Student: What is the target, and how does the starting design sit on it?

Tutor: The target is bacterial FabG, a 3-oxoacyl-[acyl-carrier-protein] reductase, and the binder is a nanobody. Every structure and outcome here is computed, not measured.

Student: These are the sequences, each numbered consecutively from its first residue.

Target: MEKQLDGYVAIVTGSTKGIGKAIAKDFAMKGADVVVIGTNKERAEKVVKELEQLGSKSFYKILDVSDFDAVHQAMDKVLQKMGKIDILVNNAGITKDNLLMKMSE

Starting nanobody: QVQLQESGGGLVQAGGSLRLSCAASGSILSITAADWDRQAPGKQRELVATINSAGRTNYADSVKGRFTISRDNAKNTVYLQMNSLKPEDTAVYYCNAVIKRPGGARQEYWGQGTQVTVSS

Folding the sequences together gives this model.
């Protein structure tokens, strides 16, 4: 029986602590590969290690979500490395227009 | 500490070939995904080739059929085979890889770049 999100790729912004971390772990438990976005390397690394223990092919990016060029570049690199993006949780408040532009490509 | 180093660049005549290498130094378990980008003088950096975490490859239209990306995890190296080179392929080539380290999380790394110059 496949997990609900098996084969899905998700990005969760603000996912190194709090609600974002909880969402990232829930997605990984459901079978998703989750990309962790945050500003603190040590917390991000710890979260990704937890997701890997749940079977997720996760990695992290350290990213200031107010920097729109950095957001665009990060989304491009996630698409390149993971092959797709199925779910975006905008917990840190990245504008939707930047994300839609990358997804339409 | 992990570092990526590109090599294999240089001067080559149009129609020639080069193989670029991107070697990961340090303690690593695997390279899980990788890209090659390039940047010509005065131009924006552009994607050239990718090998994603599922092992699928994709190429920029301008290099399809001429360039091949590959990965050798036994050697901790990503390659870009460049055939039928054209002057417009002149650029600094950069590798970018997601690497799993022993006891560490998967993390993204960047190389410093290697110059490729194609003369007519």
């Amino acid at each position: 029986m496949e997990k609900q999100l098996d084969g899905y790729v998700a990005i969760v912004t603000g996912s190194t602590k709090g609600i974002g971390k909880a969402i990232a772990k829930d997605f990984a438990m459901k079978g998703a590969d989750v990309v962790v976005i945050g500003t603190n390397k040590e917390r991000a690394e710890k979260v990704v290690k937890e997701l890997e223990q749940l079977g997720s092919k996760s990695f992290y990016k350290i990213l200031d979500v107010s920097d729109f060029d950095a957001v665009h570049q990060a989304m491009d690199k996630v698409l390149q490395k993971m092959g797709k993006i199925d779910i975006l949780v905008n917990n840190a408040g990245i504008t939707k227009d930047n994300l839609l532009m990358k997804m339409s490509e | 500490q992990v570092q990526l180093q590109e090599s294999g660049g240089g001067l080559v005549q149009a129609g020639g070939s080069l193989r670029l290498s991107c070697a990961a130094s340090g303690s690593i378990l695997s390279i899980t995904a990788a890209d090659w980008d390039r940047q010509a003088p005065g131009k924006q950096r552009e994607l050239v080739a990718t090998i994603n975490s599922a092992g699928r490859t994709n190429y920029a239209d301008s290099v399809k059929g001429r360039f091949t990306i590959s990965r050798d995890n036994a050697k901790n190296t990503v390659y870009l085979q460049m055939n039928s080179l054209k002057p417009e392929d002149t650029a600094v080539y950069y590798c970018n890889a997601v690497i799993k380290r022993p006891g560490g999380a998967r993390q993204e790394y960047w190389g410093q770049g290697t110059q490729v110059t194609v003369s007519s």

Tutor: The nanobody's CDR1, CDR2 and framework meet the target helix bearing K77, Q80 and K81. CDR3 reaches across the strand holding F59, Y60 and K61 to another helix, with E45, V48, K49 and E52. The best design so far is our template, replaced only when a candidate outranks it.

Student: The first candidate has R106F and Q107F in CDR3. What do the original residues touch?

Tutor: R106 forms a salt bridge with target E52 and lies along K57, S58 and F59, while Q107 hydrogen-bonds to Y60. The candidate ranks far worse, with no reliable pose. Phenylalanine cannot supply those polar side-chain bonds, though either mutation could be responsible.

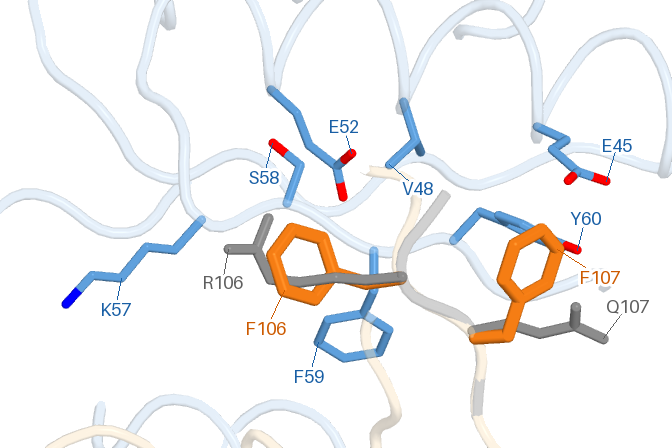
R106F and Q107F overlaid on the earlier pose near target E52, F59 and Y60, with old side chains gray, new ones orange and target residues blue. Each close-up shows one of several predicted models, with close polar atoms joined by dashes; the text goes by what most predictions agree on, which may be fewer bonds.

Student: And K100F?

Tutor: This CDR3 lysine also pairs with target E52. Computed binding drops sharply, and the docking becomes uncertain. An uncharged, bulky ring probably suits this acidic spot poorly.

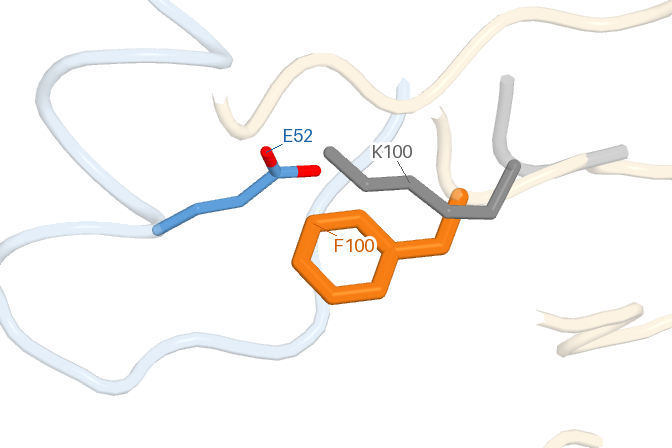
K100F beside target E52.

Student: What about V98E with G104E?

Tutor: In CDR3, V98 rests against target F59 and K81, and G104 only grazes K49 and E52. The pair ranks much worse and has no dependable pose. Pushing a charge against the F59 ring may be costly, but the mutations aren't separated here.

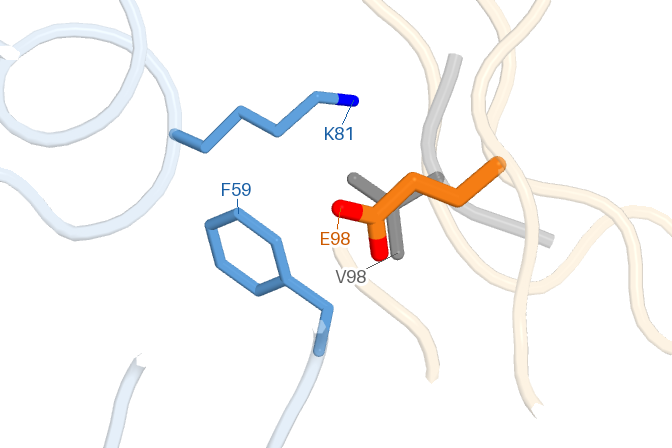
V98E with target F59 and K81.

Student: How does G103W fare?

Tutor: The backbone of this CDR3 glycine hydrogen-bonds to target K49. With tryptophan, computed binding falls steeply and no clear pose emerges. The loop may need glycine's flexibility.

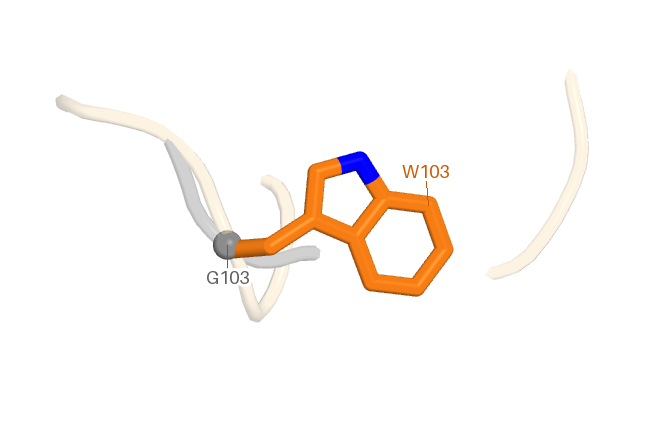
G103W, with no target residue near enough to draw.

Student: Suppose we combine R101V and E108R?

Tutor: Both original CDR3 residues form salt bridges, R101 with target E45 and E108 with K61. The candidate ranks far worse, without a trustworthy pose. Valine cannot pair with E45, and arginine could repel K61.

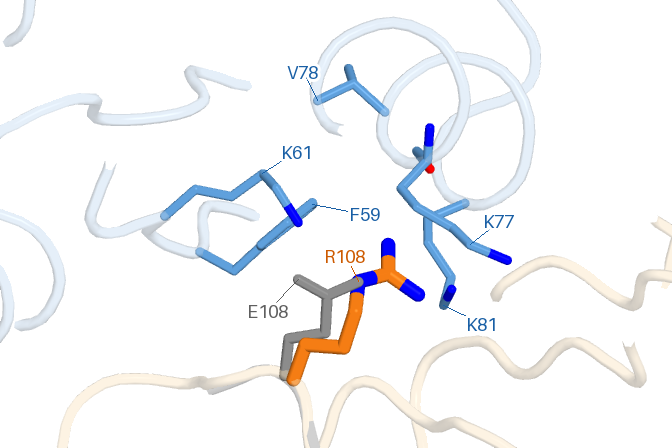
E108R overlaid on the earlier pose near target F59, K61 and K81.

Student: What happens with D35N?

Tutor: D35, at the end of CDR1, pairs with target K77 and K81. The mutant is predicted to bind much more weakly, and its placement is unresolved. Asparagine is nearly the same shape, so the negative charge is probably what matters.

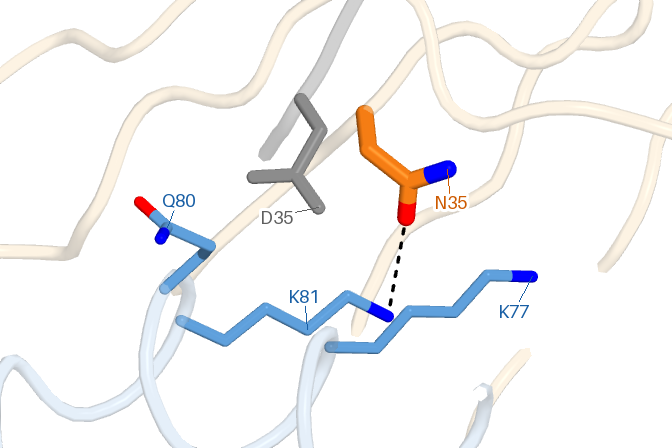
D35N with target K77, Q80 and K81.

Student: And S53V, in CDR2?

Tutor: S53 hydrogen-bonds to the backbone of target K81. This candidate ranks better and becomes the template. Valine keeps the backbone-to-backbone bond and adds contact with target M82, a nonpolar fit that likely outweighs the lost hydroxyl. Elsewhere, nanobody N52 reaches target G83, and R101 lets go of E45.

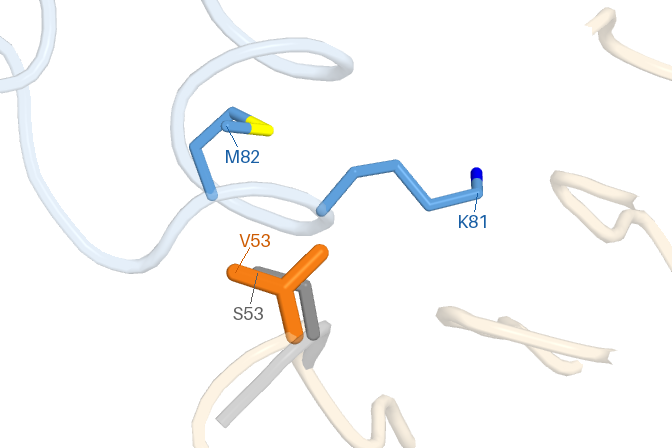
S53V beside target K81 and M82.

Student: What if V53S reverses that, alongside R106S?

Tutor: V53 touches target M82, and R106 spans E52 to F59. The ranking is about the same, so the template stays. S106 hydrogen-bonds to E52 through both backbone and side chain, perhaps standing in for arginine. Still, the contacts don't explain why losing the M82 contact and K100's salt bridge costs so little.

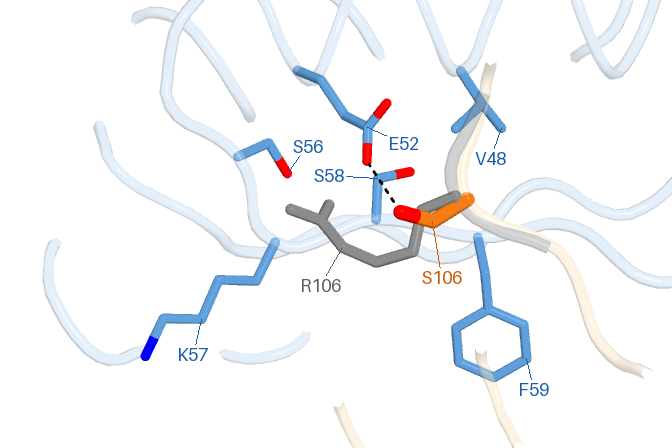
R106S near target E52, K57, S58 and F59.

Student: How about T50I?

Tutor: T50, in CDR2, hydrogen-bonds to the backbone of target Q80. Computed binding goes down. Isoleucine rests against Q80 and K81, but that apparently cannot replace the hydroxyl's bond.

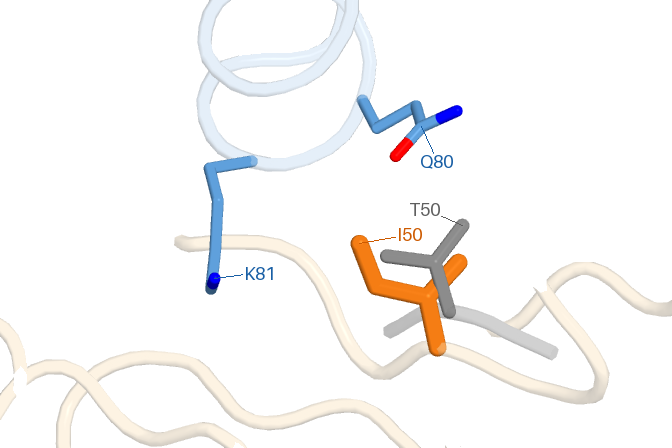
T50I with target Q80 and K81.

Student: And V53I together with Q107R?

Tutor: V53 meets target K81 and M82, and Q107 lies against Y60. This pair ranks far worse. I53 adds contact with K57, while R107 bonds to Y60 but approaches target K41, a like charge. T50 also loses its bond to Q80. Repulsion, a shifted CDR2 or both may be responsible.

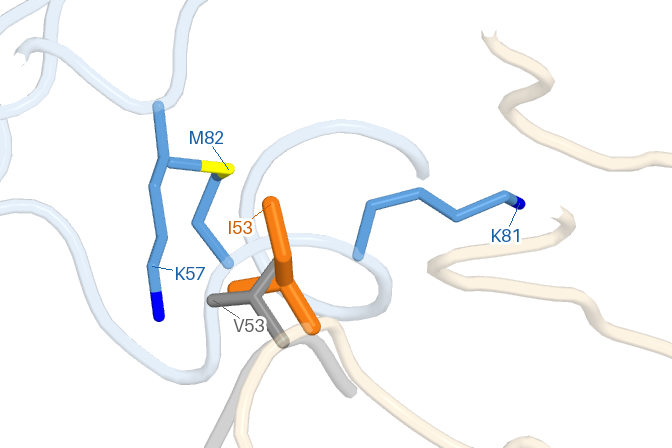
V53I among target K57, K81 and M82.

Student: What do N52I and A105W do?

Tutor: The nanobody's N52, in CDR2, touches target K81 and G83, while A105, in CDR3, nestles against E45, V48 and K49. Computed binding plunges, leaving no convincing pose. Tryptophan may be too large beside that helix, though N52I could contribute.

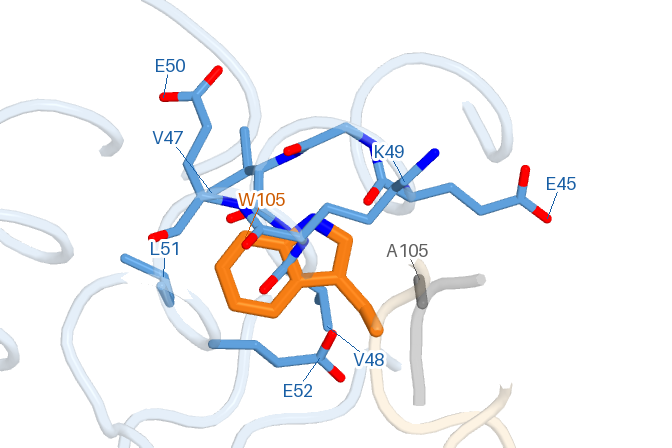
A105W overlaid on the earlier pose near target E45, V48 and K49.

Student: What about V98L with P102I?

Tutor: V98 sits against target F59 and K81, and P102, also in CDR3, has no lasting contact. The candidate is predicted to bind more tightly, and both mutations enter the template. L98 keeps the same partners, I102 stays free of the target, and E108 settles against F59 and K61. Leucine may fill the space better, or removing proline may relax the loop.

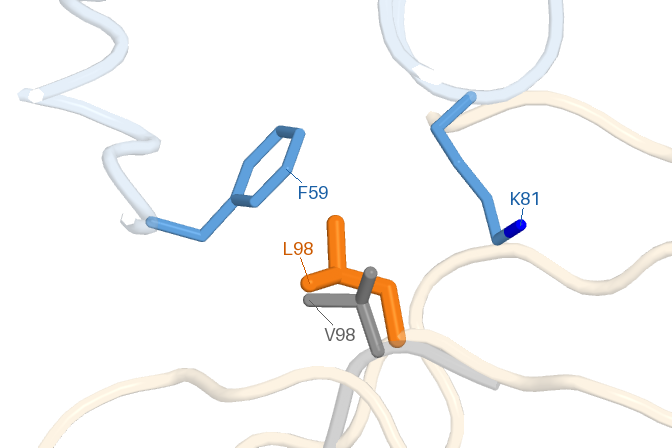
V98L against target F59 and K81.

Student: And R106G with E108L?

Tutor: R106 bonds to target E52 and the S58 backbone, and E108 pairs with K61. The result ranks much worse, with no settled pose. Since serine was tolerated at 106 in another combination, I suspect the lost charge at 108 or the added looseness of glycine.

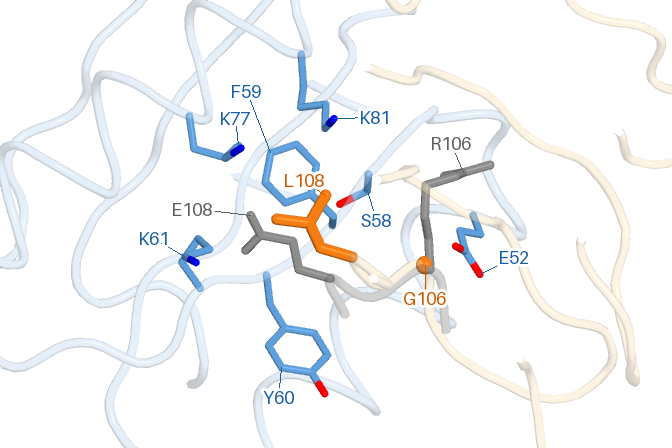
R106G and E108L near target E52, S58, F59 and K61.

Student: How do N96E and K100M compare with the template?

Tutor: N96, in CDR3, hydrogen-bonds to target K81, and K100 pairs with E52. Computed binding goes down. E96 gains salt bridges to K77 and K81, but M100 loses hold of the target. That loss may dominate, or E96 may crowd the nanobody's nearby acidic residues.

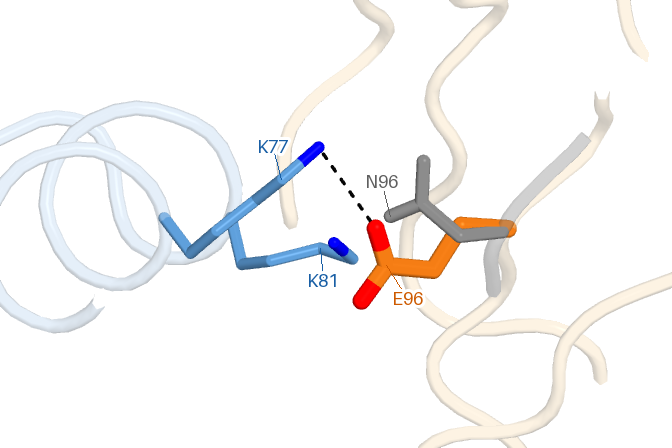
N96E with target K77 and K81.

Student: What about S30T and G104V?

Tutor: S30, in CDR1, has no persistent contact, and G104 just brushes target K49 and E52. Together the mutations rank better and are carried forward. Neither gains a contact, although E108 now also pairs with target K81. The effect may be indirect, through loop shape.

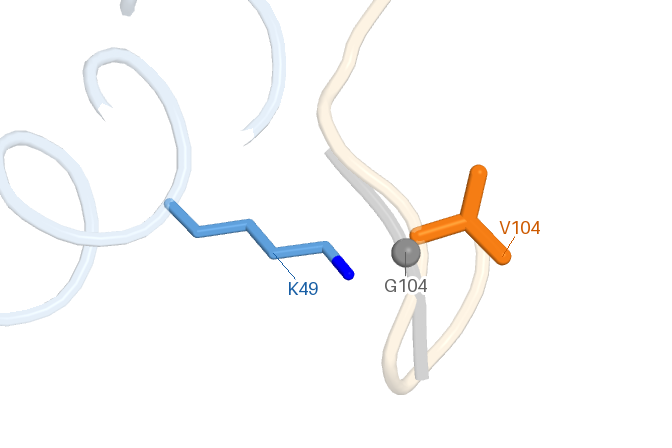
G104V near target K49.

Student: Then V104E?

Tutor: V104 hardly meets target K49 and E52. Computed binding is essentially unchanged, so valine stays. Glutamate remains just as peripheral, which hints that V98E was the trouble in the earlier double-glutamate candidate.

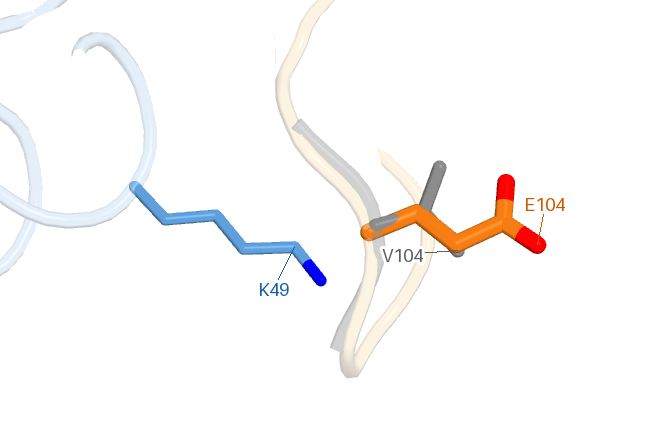
V104E near target K49.

Student: And T32D, in CDR1?

Tutor: T32 has no stable partner on the target. Computed binding goes up, making this the template. D32 forms a salt bridge with target K57, and V53 now touches that lysine too. The charge pairing likely outweighs K57's new proximity to the nanobody's positive R106.

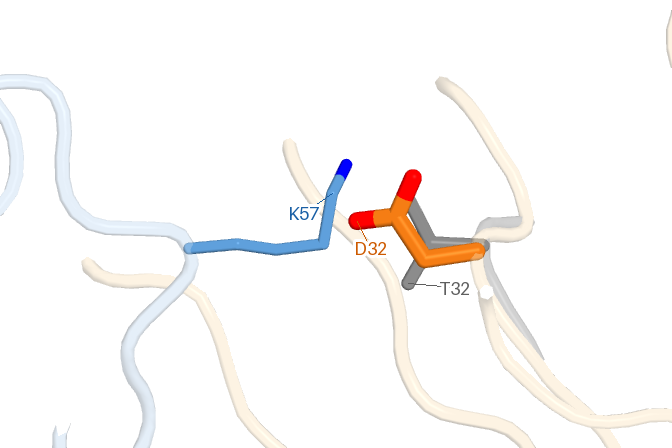
T32D beside target K57.

Student: What does L98Y do?

Tutor: L98 lies against target F59 and K81. Tyrosine is predicted to bind far more weakly. It touches the same residues, but D35 and T50 lose their contacts with Q80, and V53 leaves K57. The larger ring probably wedges the surfaces apart.

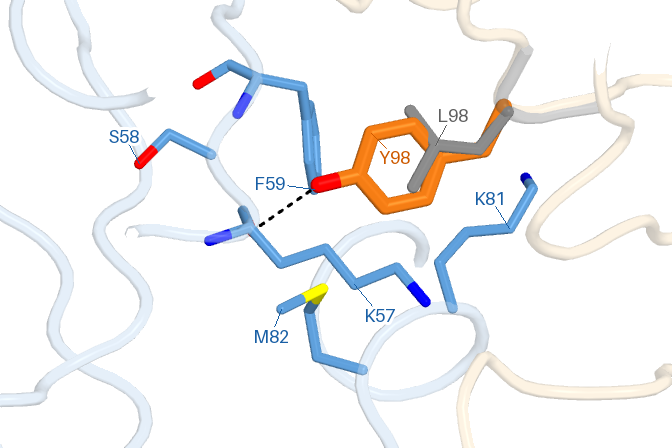
L98Y near target K57, F59, K81 and M82.

Student: And A34S?

Tutor: A34, in CDR1, only skims target K81. The candidate ranks about level, and the template is retained. Serine finds no new partner, and framework W110 slips off target K77, apparently at little cost.

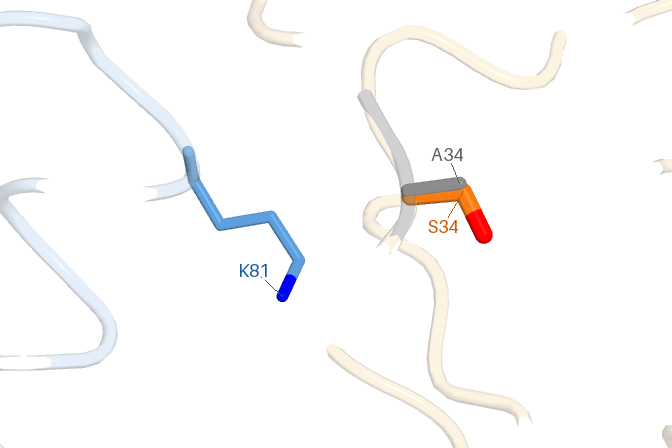
A34S near target K81.

Student: Which design comes out best overall?

Tutor: The one carrying S30T, T32D, S53V, V98L, P102I and G104V. It ranks far better than the start, with a confidently predicted interface.

Final nanobody: QVQLQESGGGLVQAGGSLRLSCAASGSILTIDAADWDRQAPGKQRELVATINVAGRTNYADSVKGRFTISRDNAKNTVYLQMNSLKPEDTAVYYCNALIKRIGVARQEYWGQGTQVTVSS

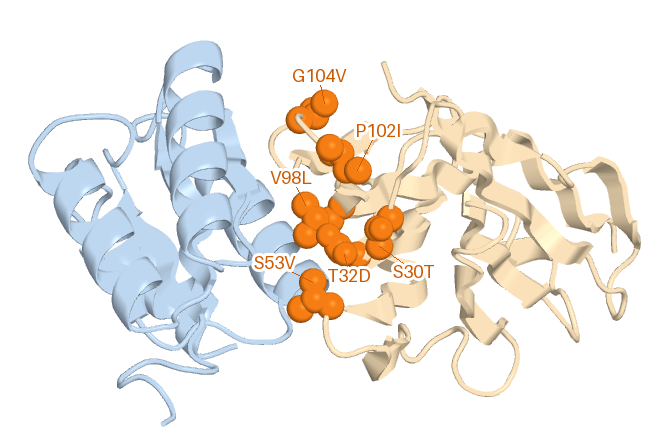
The final complex, with the target pale blue, the nanobody pale orange and the mutated side chains as orange spheres.

Student: So what does this target want from a binder?

Tutor: The predictions favor acidic side chains facing its lysines: D35 at K77 and K81, D32 at K57, and probably E108 at K61. D37 also pairs with K77, but is never varied. Around target E52, they favor K100 and a hydrogen-bonding side chain at 106, and at the Q80 backbone, T50's hydroxyl.

Modest nonpolar side chains suit the nonpolar patches, with valine at 53 beside target M82 and leucine at 98 against F59. Position 103 is best left as glycine, while 34 and 104 tolerate some variation.

The predictions argue against neutralizing D35 or placing bulky rings at 98, 100 or 103. Less certainly, since those mutations come paired, they disfavor bulk at 105, an acid at 98 and positive charge at 107 or 108.